# Fitting a nanobody to a helix and a strand

How does a binder grip a surface where greasy side chains sit among polar ones? On this thioredoxin-like protein from Bacillales, the site combines a helix bearing tyrosine, methionine and amide side chains with a strand whose backbone offers hydrogen bonds. Everything here, structures and outcomes alike, is computed rather than measured in an assay.

Target sequence: MKPIRYMLLGFLAIIIFSGCSKSSKEFIEELKPQHSNYKLHLFYTDGSTPYNEMNEVQVFINSSPVFKDNITEMNGHDYSERLNKKLKKLGITTYPMYVLMNKDGVVYKSPYLSEMKSLIKQELKLN

Starting nanobody: QVQLQESGGGLVQPGGSLRLSCAASGTILSEHVTGWYRQAPGKERELVASIFPQNFIFYAESVEGRFTISRDNVKNTLYLQMNSLKPEDTAMYYCRDETRNSWGQGTQVTVSS

Here is the predicted structure of the unmutated complex.
């Protein structure tokens, strides 16, 4: 027998890989950009509208033509138990969560807007 | 002066669809945070969906997956496509320019068999 730790990690790795089930793959497809190189998602907490966070993102995107040209699809998402279950399968358990998508899937995720701004600059090679 | 005119409301059966329109003048919707609100009898007015100038979109949990907000910048018109309507969607629906704090007069949506 492999050590219980290795067997549990192996099983967890299989579960994580199998956690990219048909429903998780369908959810990822729903989050991908349709008409843009990138799509930004904000998954927000229960009970409030994330207008301040959405406005800060908009200010950031407007700060450069490179951002505006590459990130033209952006969605904020209200909390729901159904959405939370789907997000948990993608390893998203902290709110708020910013998620950057391209046509291949998740590029970056971060609960911190300042970190997401830096990652977007790095992704688009803008220093 | 800002003018927002809603249309497209009506009576529809459960599971049906409606498309609301909000024609704007005296403001440029594509430069503002705009959205749809609704008020059911005896309830407070609540946000349904909003759209920011860069098409950053937010939906209330109760409508996500069923409703779609969009904006035609050439026609200066805001839309709400409402699918899979339920009796609990019955309300007066209002267009709002959040930036100007301006409201339309409302259009009634009634979902009843």
């Amino acid at each position: 027998m492999k050590p219980i730790r290795y067997m549990l990690l192996g099983f967890l790795a299989i579960i994580i890989f199998s956690g990219c089930s048909k429903s998780s793959k369908e959810f990822i497809e729903e989050l991908k950009p349709q008409h843009s190189n990138y799509k930004l998602h904000l998954f927000y907490t229960d009970g409030s509208t994330p207008y301040n966070e959405m406005n800060e993102v908009q200010v950031f995107i407007n700060s450069s033509p490179v951002f505006k040209d590459n990130i033209t699809e952006m969605n904020g998402h209200d909390y729901s138990e159904r959405l939370n279950k789907k997000l948990k399968k993608l390893g998203i358990t902290t709110y708020p969560m910013y998620v950057l998508m391209n046509k291949d899937g998740v590029v970056y995720k971060s609960p911190y807007l300042s970190e997401m701004k830096s990652l977007i600059k790095q992704e688009l090679k803008l220093n | 002066q800002v003018q927002l005119q809603e249309s497209g409301g009506g009576l529809v059966q459960p599971g049906g669809s409606l498309r609301l329109s909000c024609a704007a003048s005296g403001t440029i919707l594509s430069e503002h945070v705009t959205g749809w609100y609704r008020q059911a009898p005896g309830k407070e007015r609540e946000l349904v969906a909003s759209i920011f100038p860069q098409n950053f979109i937010f939906y209330a949990e109760s409508v996500e997956g069923r409703f779609t907000i969009s904006r035609d910048n050439v026609k200066n018109t805001l839309y709400l496509q409402m699918n899979s309507l339920k009796p609990e969607d019955t309300a007066m629906y209002y267009c709002r320019d959040e930036t100007r704090n301006s409201w339309g007069q409302g259009t009634q949506v009634t979902v009843s068999s």

Numbering runs sequentially along each chain, without an antibody scheme. Each step makes substitutions in the template, the best nanobody so far.

## Step 1: F58->V

Q: What does F58->V do in CDR2?

A: It is predicted to impair binding severely. The ring lies across target T49, P50, M54 and G76 through D78. With valine there is no reliable docking, suggesting that this template needs that broad contact.

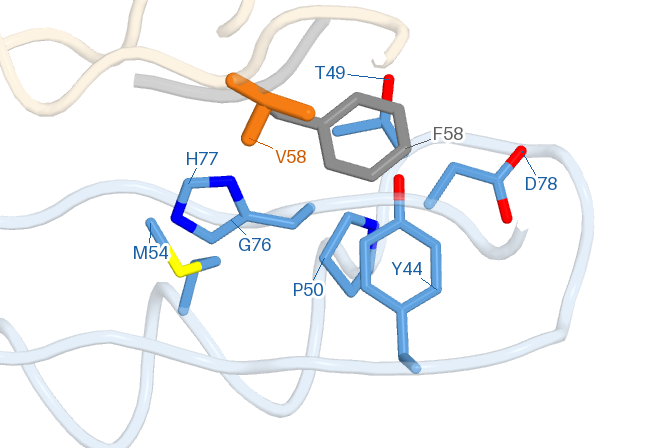
F58->V near target T49, P50, M54 and G76, with the old side chain gray, the new orange and the target blue. Here and below, any dashes link polar atoms that lie close in one sampled model; the text counts only contacts that most of the models share.

## Step 2: S50->A + F56->Y

Q: How does the CDR2 pair S50->A + F56->Y fare?

A: Predicted binding is sharply impaired, with no dependable pose. Binder S50 grazes target Y51, while F56 rests against target M54, V57, M74 and N75. One position loses a hydroxyl and the other gains one; either could be responsible.

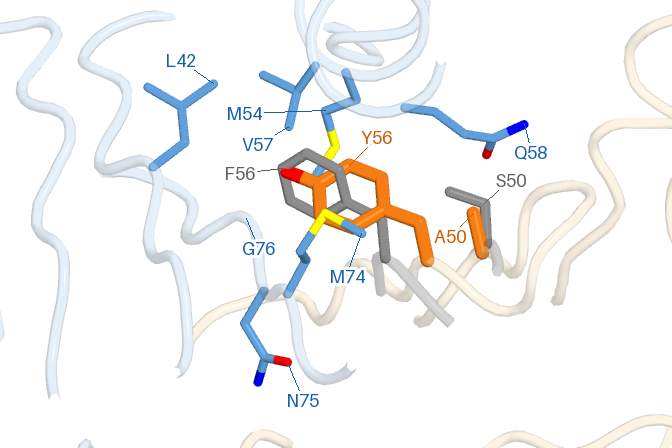
S50->A + F56->Y near target M54, V57 and M74.

## Step 3: N55->A + F56->H

Q: What about N55->A + F56->H in the same loop?

A: This is predicted to impair binding greatly, and the pose becomes uncertain. Binder N55 only brushes target T72 and M74. Polar histidine may suit the greasy surroundings of F56 poorly, but the effects cannot be separated.

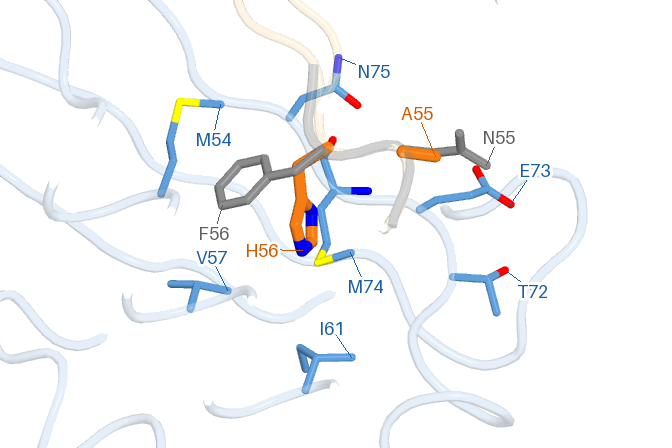
N55->A + F56->H, overlaid on the earlier pose, near target M54, T72 and M74.

## Step 4: V33->I + Q54->L

Q: What follows from V33->I in CDR1 + Q54->L in CDR2?

A: The pair is predicted to improve binding and becomes the template. Leucine gives up glutamine's hydrogen bond to target N62 and its contact with M74, but lies against target Q58, I61 and N62, keeping the backbone bond to Q58. Binder I33 skims target N55, where valine had no steady partner. Nonpolar contact along the helix may help, though neither substitution is isolated.

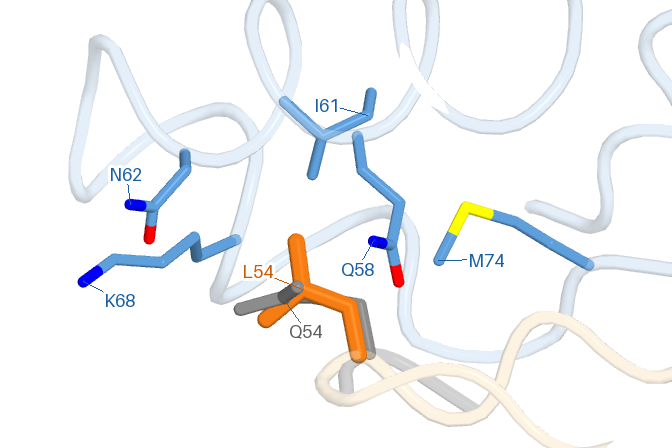
Q54->L beside target Q58, I61 and N62.

## Step 5: F52->I

Q: How does CDR2 respond to F52->I?

A: Binding is predicted to be impaired. Isoleucine keeps the ring's contacts with target Y51, M54 and Q58 but loses target N55. Binder I33 and S50 settle against target Y51, while F56 loses touch with target Q58.

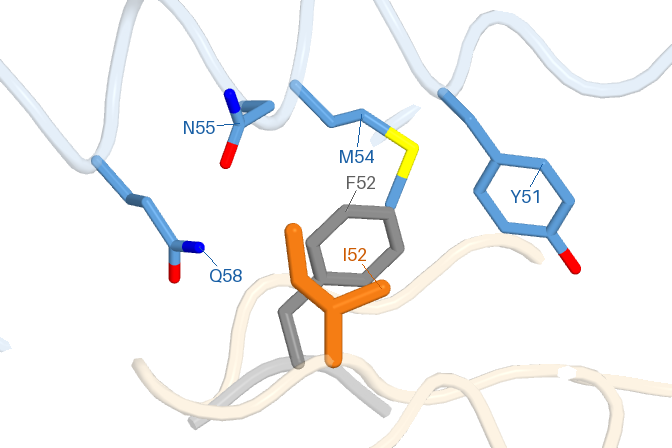
F52->I beside target Y51, M54, N55 and Q58.

## Step 6: F52->L

Q: And F52->L?

A: Leucine is predicted to improve binding and joins the template. It touches the same target residues as isoleucine, with the same gains for binder I33 and S50, but F56 retains target Q58. Branching farther from the backbone may let leucine fit without disturbing its neighbors.

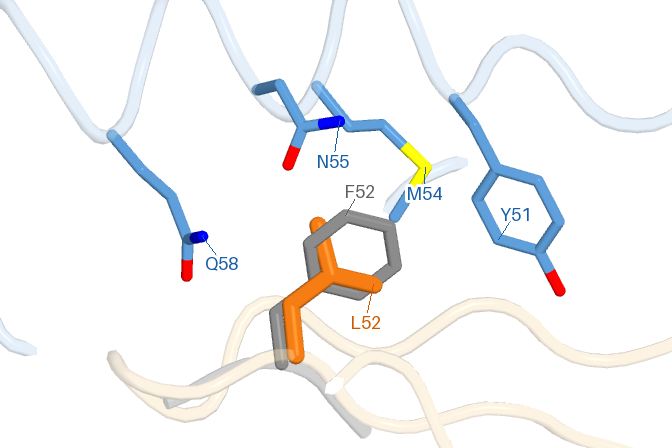
F52->L beside target Y51, M54, N55 and Q58.

## Step 7: F56->Y

Q: What does F56->Y do alone?

A: It is predicted to impair binding heavily, leaving no trustworthy pose. Phenylalanine nestles among target M54, V57, Q58, M74 and N75, where an added hydroxyl may lack room or a hydrogen-bond partner.

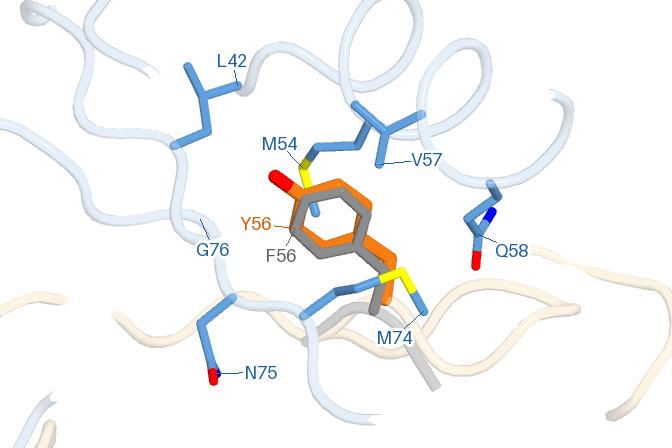
F56->Y among target M54, V57, Q58 and M74.

## Step 8: L52->S

Q: What is the effect of L52->S?

A: Predicted binding is badly impaired. Serine loses target Y51 and hardly reaches M54 and Q58. Binder S50 loses its hydrogen bond to target Y51, and F56 loses target Q58. New contacts from binder I33, Y37 and L47 apparently cannot replace leucine's nonpolar bulk.

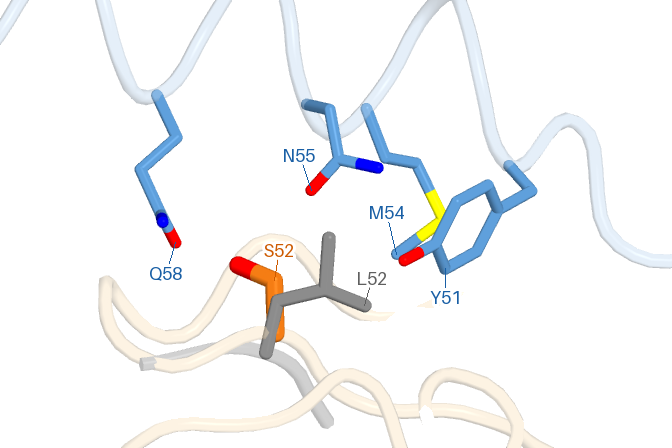
L52->S beside target Y51, M54 and Q58.

## Step 9: I33->T + E98->N

Q: What comes of I33->T + E98->N, in CDR1 and CDR3?

A: Predicted binding is about unchanged, so the template stays. Threonine meets target Y51 as isoleucine does, while asparagine makes only glancing contact where glutamate leaned on that ring. These positions seem tolerant, unless the effects cancel.

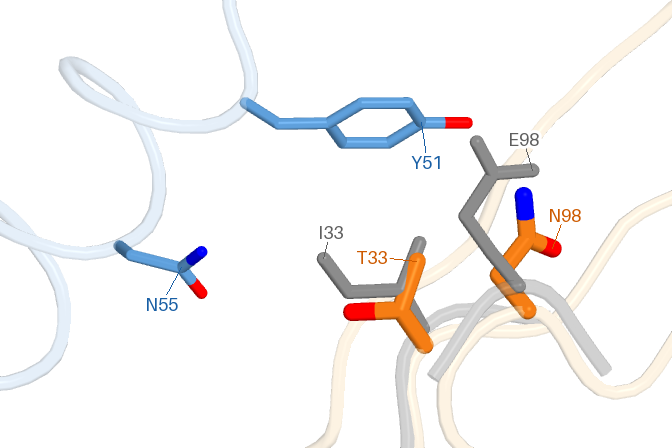
I33->T + E98->N near target Y51 and N55.

## Step 10: F58->V

Q: How does F58->V fare in the current template?

A: It is predicted to improve binding and is carried forward. Valine keeps only target M54 and G76 of the ring's partners, and binder L47 loses target T49. However, binder I57 gains a backbone hydrogen bond to target N75, suggesting a closer fit between strands.

Step 1 gave the opposite result. The intervening substitutions at binder 33, 52 and 54 may make the ring dispensable, though the contacts do not show how.

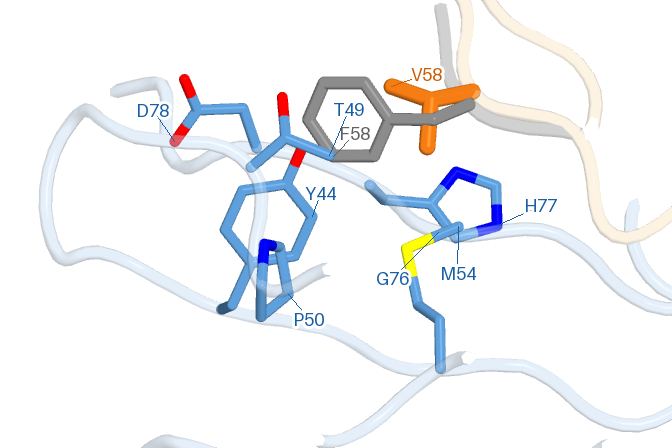
F58->V near target T49, P50, M54 and G76.

## Step 11: F56->L

Q: What happens with F56->L?

A: A large impairment of binding is predicted. Leucine keeps most of the ring's partners and adds a backbone hydrogen bond to target Q58, but loses target N75, while binder L54 loses target I61. Being greasy is apparently not enough here.

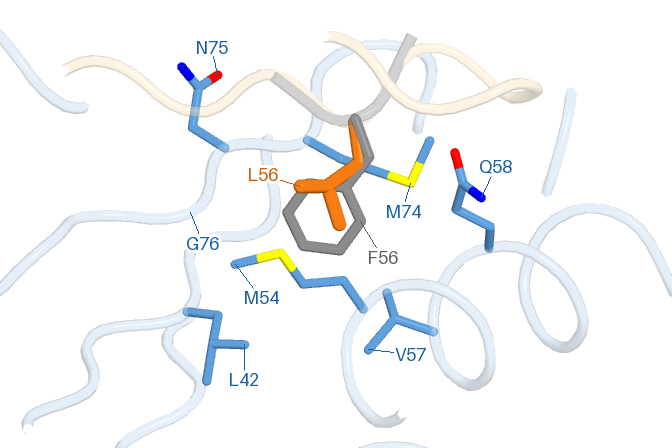
F56->L among target M54, V57, M74 and N75.

## Step 12: F56->Y + Y59->F

Q: What does F56->Y + Y59->F give in CDR2?

A: It is predicted to impair binding drastically, with no credible docking. Binder Y59 lies only lightly against target N75 and G76. Given step 7, the hydroxyl at binder 56 is the likelier cause.

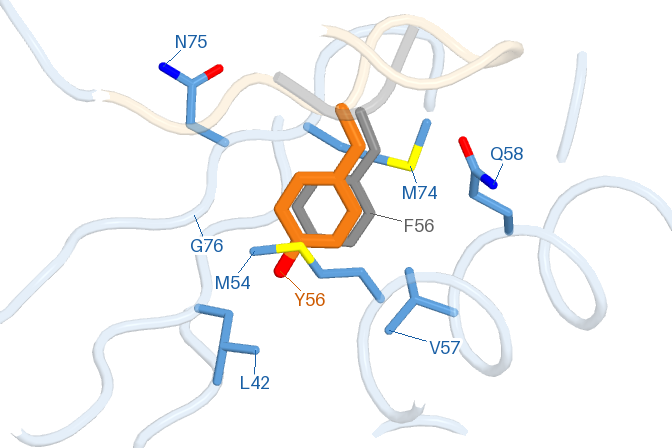
F56->Y among target M54, V57, Q58 and M74.

## Step 13: L54->S

Q: How does L54->S affect the nanobody?

A: Binding is predicted to be strongly impaired, and the model finds no convincing pose. Serine is probably too short and polar to cover target Q58, I61 and N62 as leucine does.

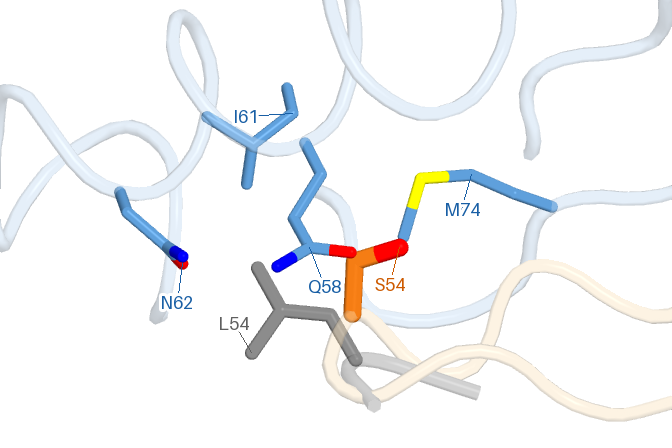
L54->S beside target Q58, I61 and N62.

## Step 14: I57->K + V58->F

Q: What about I57->K + V58->F, facing the target strand?

A: Together they are predicted to impair binding. The ring regains its broad footprint, and lysine keeps the backbone bonds to target M74 and G76, but the bond to target N75 disappears. This mirrors step 10, though lysine may also contribute.

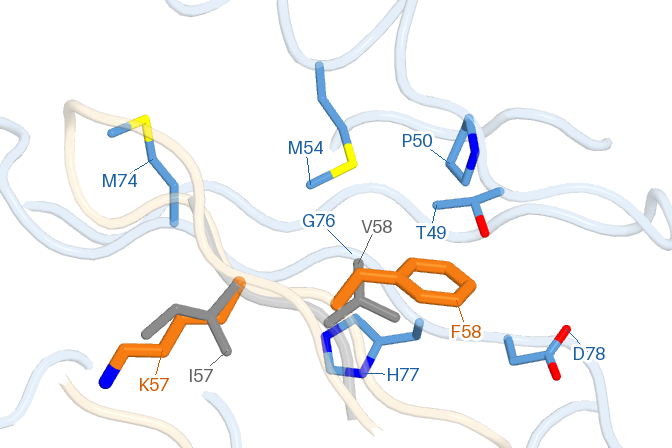
I57->K + V58->F near target P50, M74 and G76.

## Step 15: L54->V + N55->T

Q: What results from L54->V + N55->T?

A: The pair is predicted to impair binding substantially. Valine keeps target Q58 but trades I61 and N62 for M74. Threonine hydrogen-bonds to the target T72 backbone, a bond asparagine lacked, while binder S50 loosens against target Y51. Valine's shorter reach is a plausible but unisolated cause.

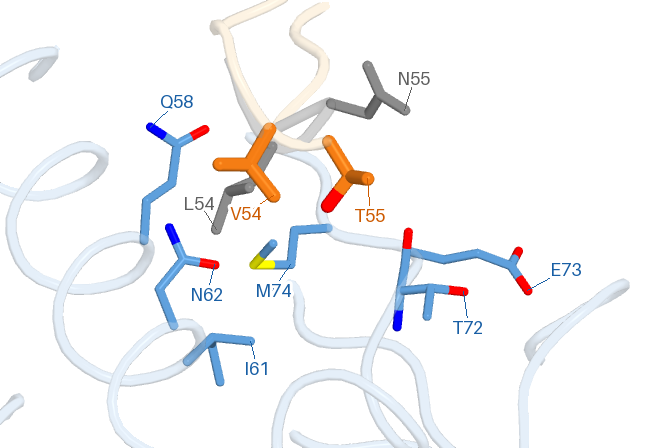
L54->V + N55->T near target Q58, I61, N62 and T72.

## Step 16: F56->Y

Q: What does F56->Y alone do with valine at binder 58?

A: Again it is predicted to impair binding severely, with no reliable pose. The hollow around target M54, V57 and M74 seems no more receptive to a hydroxyl.

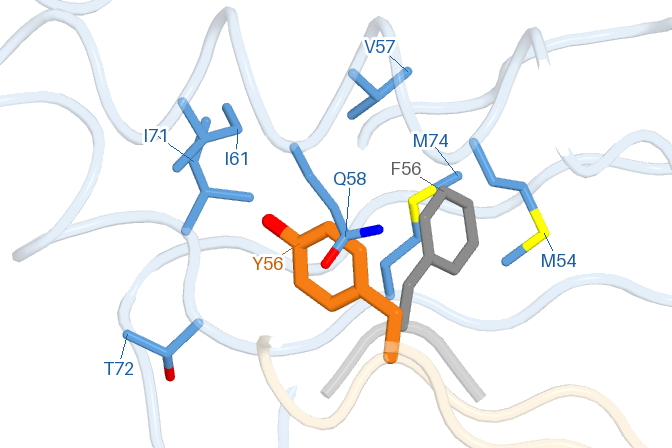
F56->Y near target M54, V57, I61 and M74.

## Step 17: F56->W

Q: And F56->W?

A: Tryptophan is predicted to impair binding greatly. It reaches target L40 and L42, loses Q58 and keeps phenylalanine's other partners. The contacts alone do not explain the drop, though the larger ring may fit awkwardly.

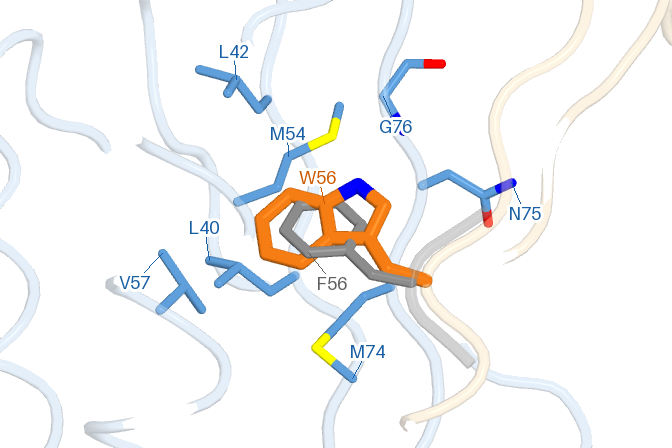
F56->W among target L40, L42, M54 and M74.

## What this target wants

The best design comes from step 10 and carries V33->I + F52->L + Q54->L + F58->V. It is predicted to bind far better than the start, with a confidently modelled interface.

Final nanobody: QVQLQESGGGLVQPGGSLRLSCAASGTILSEHITGWYRQAPGKERELVASILPLNFIVYAESVEGRFTISRDNVKNTLYLQMNSLKPEDTAMYYCRDETRNSWGQGTQVTVSS

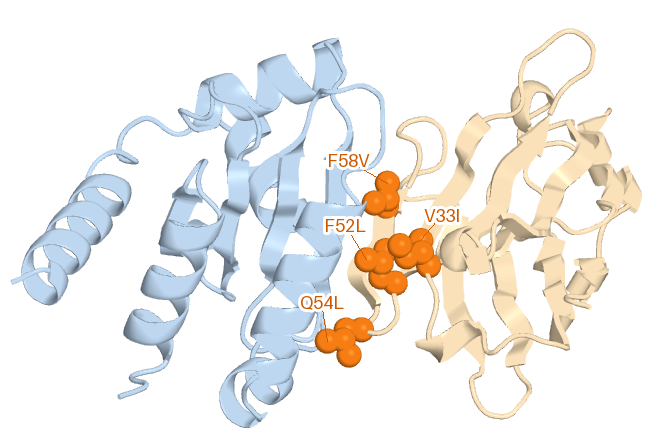
The final complex, with the target pale blue, the binder pale orange and changed side chains as orange spheres.

The predictions favor an interface carried by CDR2. Binder 56 needs phenylalanine among target M54, V57 and M74; every smaller, larger or more polar replacement tried fares much worse. Leucine is favored at binder 52, against target Y51, M54 and Q58, and at binder 54, reaching target I61 and N62.

Binder I57 pairs its backbone with the target strand from M74 to G76. Beside it, valine is favored at binder 58, but only in the template with the other substitutions present. Binder S50 hydrogen-bonds to target Y51, and positions 33 and 98 appear more forgiving.

The predictions argue against serine at binder 52 or 54, isoleucine at 52, and assuming that a broader footprint means a better fit.